Side-chain changes in a minibinder against an ArsR-family regulator

The target is a DNA-binding transcriptional regulator of the ArsR family, and the sequence used may represent just one domain of it.

Target sequence: MAEDQLSRAFTALADPTRRDIVARLSLGDATPGQLAEPFAMSLQAVSKHLKVLEEAGLISRTRDAQRRPCHLETAVLDEMTAWVDRYRRNAEERFRRLDAVLAALAEDEEQDQEETAQQDEGVASS

The site is almost entirely helical. It combines nonpolar and aromatic side chains with charged ones, and runs from near the target's N-terminus to a long helical stretch late in the chain. The binder is an 82-residue miniprotein that lays two helices and their connecting loop across this surface.

Starting binder sequence: MKKKETRKERIERLIKLKDKLKKEYDKAYDKAYKYAYDLVKEDGFENNPEAMKAIFVASFVPSEKPLQKLFKELMKELKDLL

Backbone model:
């Protein structure tokens, strides 16, 4: 797992247009012209987004002189998803531990206050 | 308030902060999931687990970053109580 590659993938998908392009490519390969039409973008603007996605490893393109269709690469997406799933499980465990620590602290504080009050009452009775 | 916080009051405040953090975490997760689902659905993509993954991940990670800071602050205060 390349940490630099994963960071590029998260950065690449911070842009809503690039997320839309990825969603479109998940249905099948598309040329830059096919991607530009539904987004009402110039080919130059689409190509800039595609370069960012390709550098992040999220898409691949043929090197032919023709229209060069884009293909969605799932390996990086799988790594991103695994990262989020692991992060979610770790967060849930952290909250569970936090609940236990805070509950124990609250119980100790109530016991300490009860012991002090009972000790004072015993002394006064004498 | 201008008085010094008692230990009991501090514990109660930290419990409320933890509850707020969990609520904000769950909200950020659900918001990212719903956004990804709605976008995939509105674009008419019929079998789209890869798009769902990508959009969810990109939407969730930036939303979670402020919560990490608050979590670190909470852990620091707990360490002072122990």
């Amino acid at each position: 797992m390349a940490e630099d590659q994963l960071s590029r993938a998260f950065t690449a998908l911070a842009d809503p247009t690039r997320r839309d392009i990825v969603a479109r490519l998940s249905l099948g390969d598309a040329t830059p012209g096919q991607l530009a039409e539904p987004f009402a973008m110039s080919l130059q603007a689409v190509s800039k987004h595609l370069k960012v996605l390709e550098e992040a490893g999220l898409i691949s393109r043929t090197r032919d002189a023709q229209r060069r269709p884009c293909h969605l690469e799932t390996a990086v997406l799988d790594e991103m998803t695994a990262w989020v799933d692991r992060y979610r499980r770790n967060a849930e465990e952290r909250f569970r531990r936090l609940d236990a620590v805070l509950a124990a602290l609250a119980e100790d504080e109530e016991q300490d206050q009860e012991e002090t009050a009972q000790q004072d009452e015993g002394v006064a009775s004498s | 308030m201008k008085k010094k916080e008692t230990r009991k009051e501090r514990i109660e405040r930290l419990i409320k902060l933890k509850d707020k953090l969990k609520k904000e975490y769950d909200k950020a997760y659900d918001k990212a999931y719903k956004y990804a689902y709605d976008l995939v659905k509105e674009d008419g993509f019929e079998n789209n687990p890869e798009a769902m993954k990508a959009i969810f991940v990109a939407s969730f990670v930036p939303s979670e970053k402020p919560l990490q800071k608050l979590f670190k602050e909470l852990m620091k205060e707990l360490k002072d109580l122990l």

All structures and binding changes described here are computational predictions rather than experimental observations. Each variant is built on, and compared with, the working design, meaning the best one up to that point. Changes always refer to binder positions.

Variant 1. Y35H and A58L alter two residues that meet the target's Arg19. Tyr35, in the first helix, hydrogen-bonds to it and lies against it, while Ala58, in the second, touches both Arg19 and the target's Leu13. The pair is predicted to be harmless but brings no gain, and the starting design is retained. The variant cannot be placed on the target with confidence, so its new contacts are unknown and the neutral result says little about what either position tolerates.

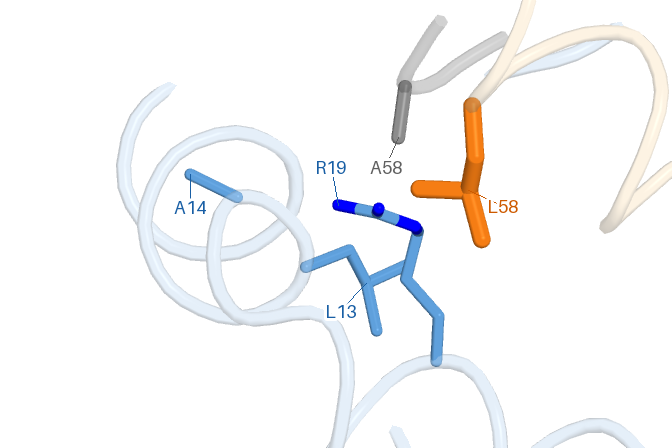
Position 58 with the A58L change near target Leu13, Ala14 and Arg19, showing the old side chain in gray, the new one in orange and target residues in blue. Throughout, dashed lines are the polar contacts of just the one model drawn; only those that persist from model to model count as bonds in the text.

Variant 2. F60Y adds a hydroxyl to a second-helix ring that rests on the target's Val84. Predicted binding is stronger, and this becomes the working design. Tyr60 keeps Val84 and also reaches the target's Arg88, although the binder's Tyr29 loses its hydrogen bond to that arginine and contacts shift around the target's Leu98. A ring with a polar tip plausibly suits this border between nonpolar and charged surface.

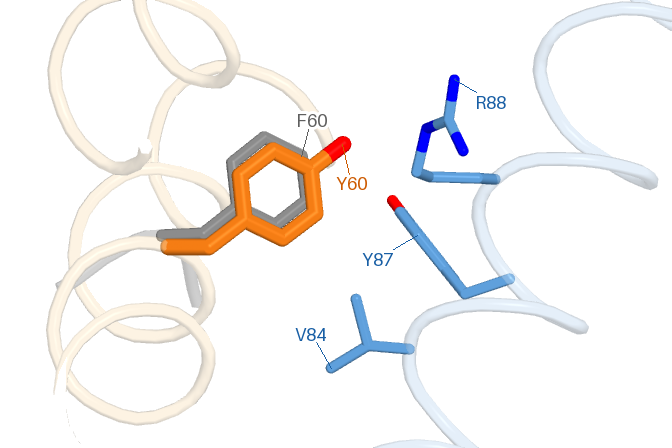
F60Y beside target Val84, Tyr87 and Arg88.

Variant 3. V61Y enlarges the next residue, a valine in contact with the target's Phe10 and Trp83. The change is predicted to be helpful and is carried forward. Tyr61 has the same partners, and the binder's Glu64 gives up a hydrogen bond to the target's Tyr87. The gain probably arises because a broad ring covers two aromatic neighbours more fully than valine can.

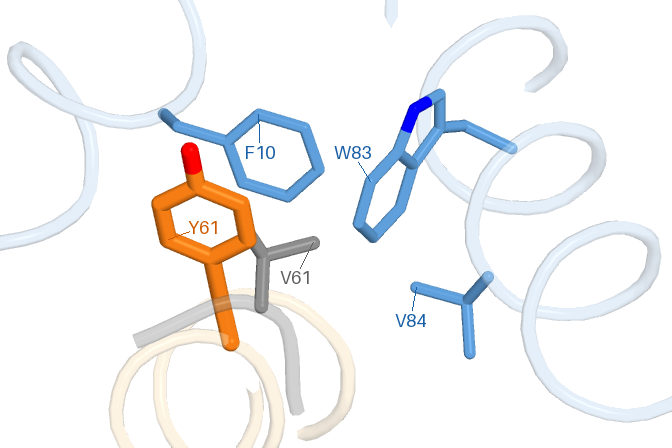
V61Y with target Phe10, Trp83 and Val84.

Variant 4. L74K puts a charged side chain in place of a second-helix leucine that leans on the target's Leu98. Predicted binding is about the same, so Leu74 stays. Lys74 makes no lasting contact with the target, but the binder's Phe71 and Met75 now touch Leu98, which may make up for the loss.

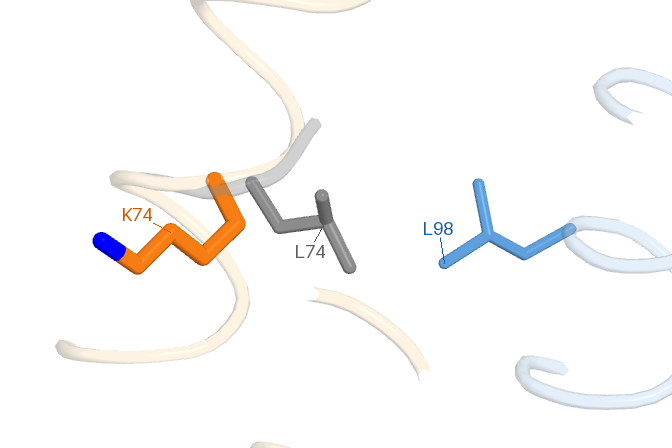
L74K next to target Leu98.

Variant 5. E50I and L74W act at opposite ends of the second helix. The binder's Glu50 touches the target's Thr74 and sits near the like-charged Asp78, while the binder's Leu74 meets the target's Leu98. Together they give stronger predicted binding, and both are kept. Ile50 settles against the target's Ser26 and Leu72, and Trp74 spans its Leu98 and Leu102. The binder's Phe71 regains Leu98, while its Lys18 loses some packing. Relief of charge repulsion and wider nonpolar coverage are both reasonable explanations, but the variant does not separate them.

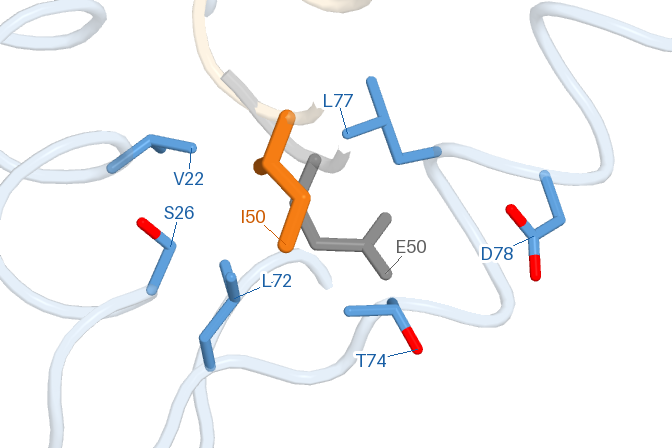
E50I among target Val22, Ser26, Leu72, Thr74, Leu77 and Asp78.

Variant 6. Y29D replaces a first-helix tyrosine lying against the target's Arg88, and Y60F removes the hydroxyl from the ring that now touches the target's Val84 and Tyr87. Predicted binding is much weaker, and neither change is adopted. Asp29 forms a salt bridge with Arg88, and Phe60 contacts Val84, Tyr87 and Arg88, while the binder's Ile50 slips off the target's Leu72. Reversing the helpful change of variant 2 probably costs something, and an exposed ion pair may be a poor substitute for the packing of Tyr29. The share due to each is unknown.

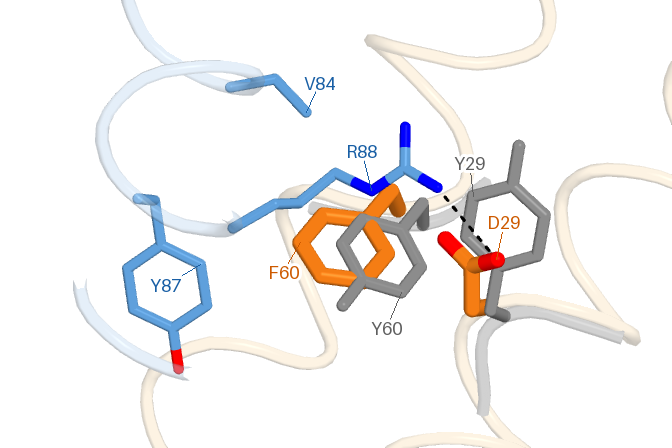
Y60F and Y29D around target Val84, Tyr87 and Arg88.

Variant 7. L82E makes the binder's last residue acidic, replacing a leucine that touches the target's Leu105. This is predicted to be harmless, with no advantage, and is not taken up. Glu82 has no persistent target partner. Chain ends are often mobile, so the lost contact may have been worth little.

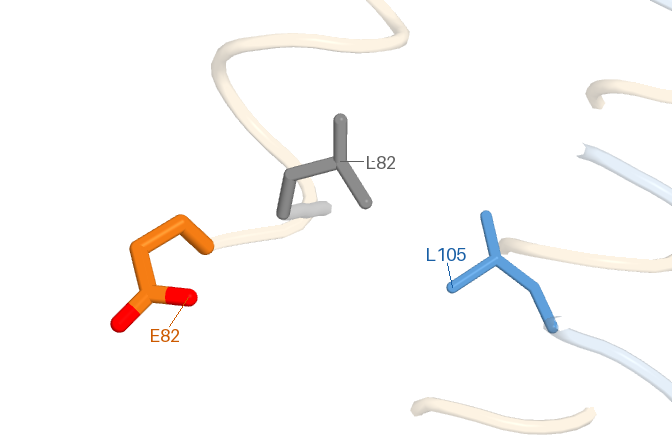
L82E near target Leu105.

Variant 8. Q68D shortens and charges a second-helix residue that by now only grazes the target's Tyr87. The working design takes on this change, which is predicted to be helpful. Asp68 lies against Tyr87 and hydrogen-bonds to it, and the binder's Glu64 gains a backbone-mediated hydrogen bond with the same residue. A short carboxylate is a good acceptor and has less flexibility to lose than glutamine, which may favor a well-defined contact with the tyrosine.

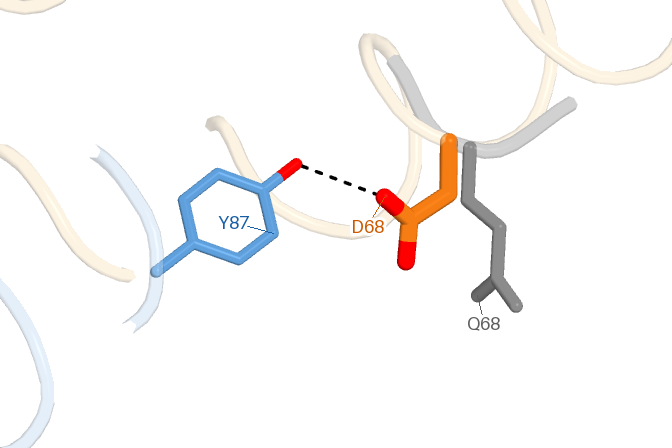
Q68D beside target Tyr87.

Variant 9. N48W places a large ring in the loop between the helices, where Asn48 hydrogen-bonds to the target's Ser26. The change is predicted to be very harmful, and Asn48 is retained. No reliable binding arrangement emerges, so the new contacts cannot be described. Tryptophan may be unable to reproduce the hydrogen bond, may crowd the target or may distort the loop.

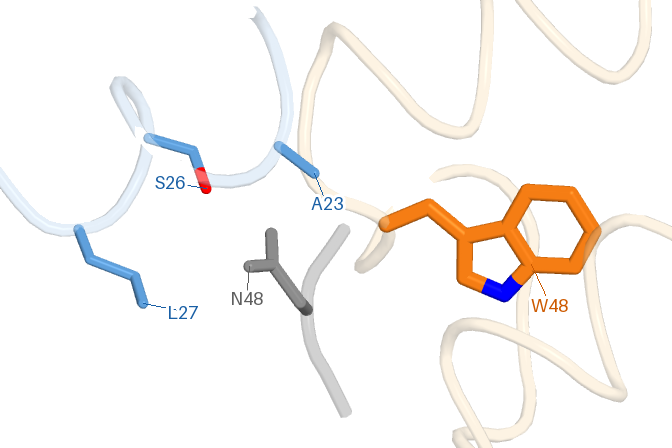
N48W superimposed on the pose of the earlier design, with target Ala23, Ser26 and Leu27.

Variant 10. K22R and I55E alter one residue in each helix. Lys22 rests on the target's Phe95, and Ile55 on its Arg19. Predicted binding is stronger, and both changes go forward. Arg22 keeps Phe95 and adds a salt bridge to the target's Asp99, while Glu55 keeps its packing and pairs with the charge of Arg19. There are apparent costs: Glu55 is near the target's Asp20, the binder's Asp19 approaches Asp99, and the binder's Val57 loses some contacts. Adding ion pairs while preserving packing probably outweighs these, though neither change is tested alone.

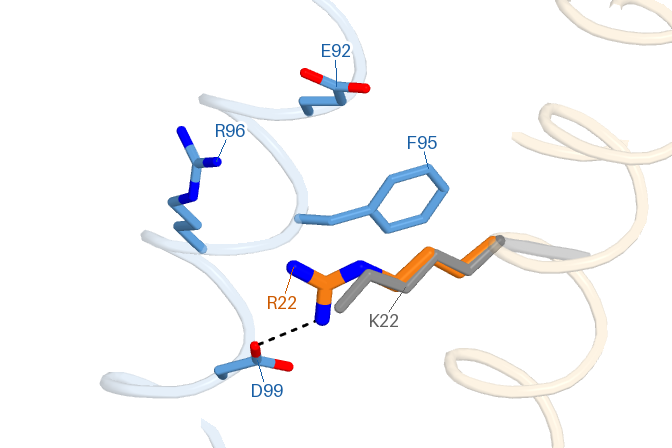
K22R with target Glu92, Phe95, Arg96 and Asp99.

Variant 11. D43K reverses a first-helix charge close to the target's Asp20, and L67M replaces a second-helix leucine that just brushes the target's Tyr87. The pair is predicted to be neutral and is set aside. Lys43 forms a salt bridge with Asp20 and Met67 packs against Tyr87, while the binder's Ala58 loses the target's Leu13. Turning repulsion into attraction looks attractive on paper, but a charge pair exposed to water may contribute little.

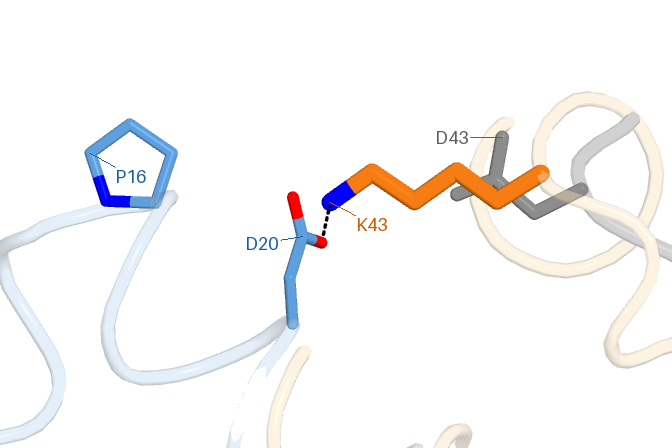
D43K near target Pro16 and Asp20.

Variant 12. D43L removes the same charge beside the target's Asp20, and Y61L replaces the ring that contacts the target's Phe10 and Trp83. This combination is predicted to be harmful, leaving the working design as it was. Leu43 hardly reaches Asp20, and Leu61 keeps both aromatic partners, while the binder's Lys18 and Ala58 lose some packing. Given variant 3, loss of the ring at position 61 is the likelier cause, although a contribution from D43L cannot be excluded.

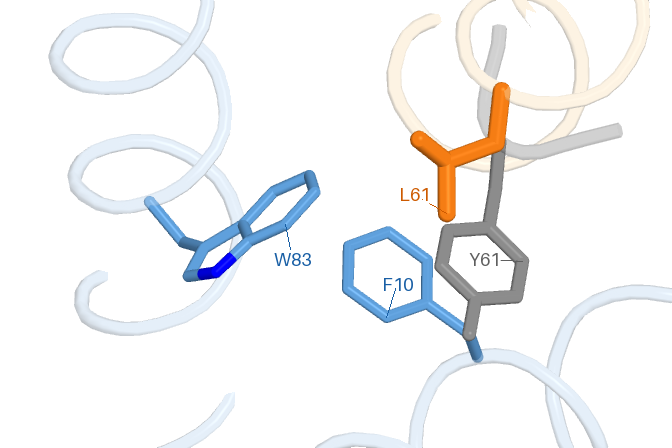
Y61L against target Phe10 and Trp83.

Variant 13. V40A trims a first-helix valine that has no regular contact with the target. Predicted binding is essentially unchanged, and Val40 stays. Ala40 makes no such contact either, as expected for a position outside the interface.

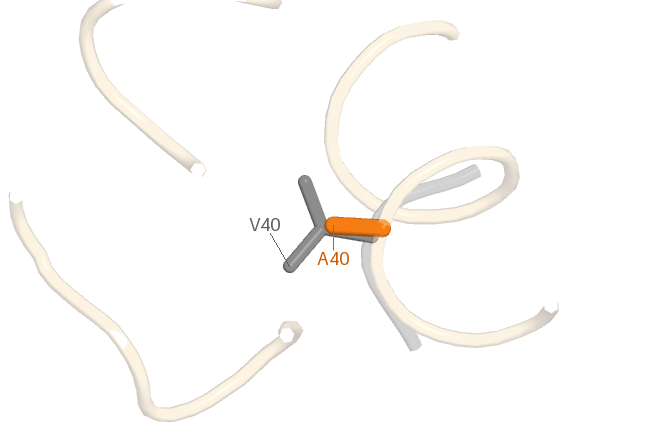
V40A, with no target residue close enough to be drawn.

Variant 14. K23E reverses the charge of a first-helix lysine that lacks a steady partner on the target. The reversal is predicted to be harmless but offers nothing, and is dropped. Glu23 also stays clear of the target, so its charge probably matters little, even next door to the binder's interfacial Arg22.

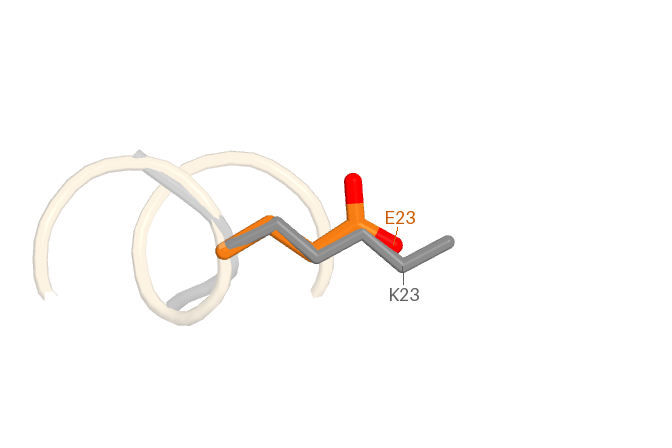
K23E, with no target residue within drawing range.

Variant 15. L67M returns on its own, again replacing the leucine that skims the target's Tyr87. There is no appreciable change in predicted binding, and Leu67 is kept. Met67 rests on Tyr87 and the binder's Lys53 and Val57 pick up the target's Thr81, while its Lys18 loses the target's Leu98. The added contacts apparently bring no net benefit. Read alongside variant 11, this suggests that D43K also has little effect.

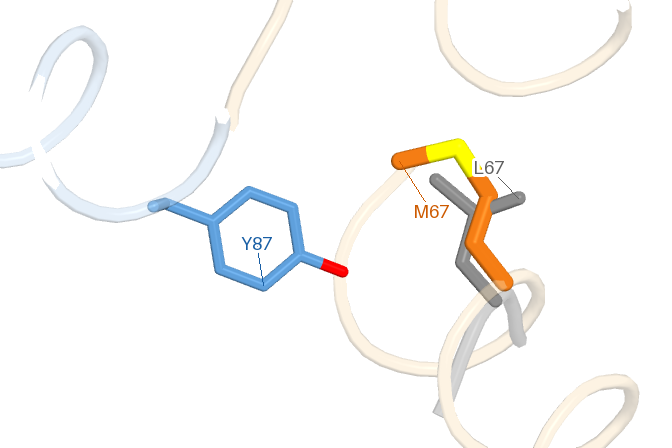
L67M beside target Tyr87.

Variant 16. A54V and E64D both lie in the second helix. Ala54 lightly touches the target's Leu13, Arg19, Val22 and Leu77, and Glu64 packs against its Trp83 and Tyr87, with a backbone-mediated hydrogen bond to the latter. Predicted binding is weaker, so both changes are discarded. Val54 presses more closely on the same neighbours and Asp64 preserves the contacts of Glu64, so the contacts alone do not explain the loss. Valine may crowd a tight space, and both new residues favor a helix less than those they replace.

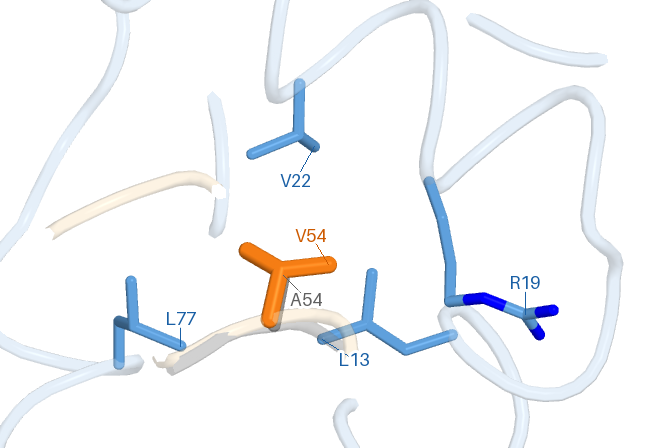
A54V among target Leu13, Arg19, Val22 and Leu77.

The best design overall is variant 10, which carries K22R, E50I, I55E, F60Y, V61Y, Q68D and L74W. Its predicted binding is much stronger than that of the starting design, and its interface is modelled with confidence.

Final binder sequence: MKKKETRKERIERLIKLKDKLRKEYDKAYDKAYKYAYDLVKEDGFENNPIAMKAEFVASYYPSEKPLDKLFKEWMKELKDLL

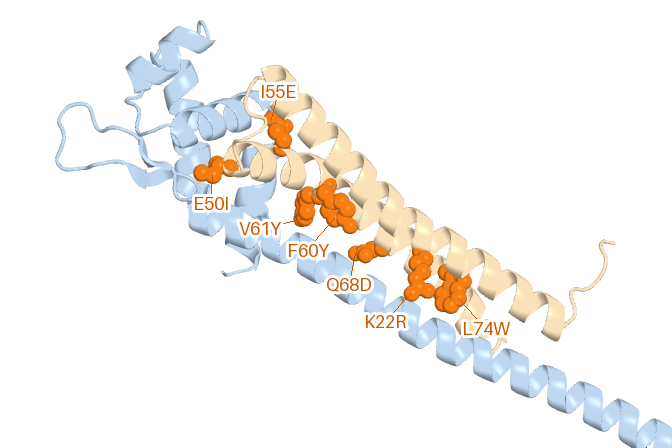
The whole final complex, with the target in pale blue, the binder in pale orange and side chains that differ from the start as orange spheres.

For this target, the predictions favor aromatic side chains at the center of the binder's second helix: Tyr61 against the target's Phe10 and Trp83, and Tyr60 against its Val84 and Tyr87. Nearby, they favor a short hydrogen-bond acceptor, Asp68, facing that same tyrosine. The target's Phe95, Leu98, Leu102 and Leu105 form a nonpolar strip, covered by binder residues including Ile11, Ile15, Leu21, Phe71 and Trp74, while Ile50 supplies nonpolar packing near the target's Leu72. The favored charges both pack and pair, as the binder's Arg22 does with the target's Phe95 and Asp99, and Glu55 with its Arg19. Support for positions 50 and 74, and for 22 and 55, comes only from paired changes.

The predictions argue against a bulky ring in place of the loop's Asn48, which hydrogen-bonds to the target's Ser26. Less directly, since these changes come in pairs, they discourage giving up the tyrosines at binder positions 29, 60 and 61, or enlarging Ala54 while shortening Glu64. The changes tried at positions 23, 40, 67 and 82 make little difference, and a new salt bridge or extra contact does not by itself ensure stronger predicted binding.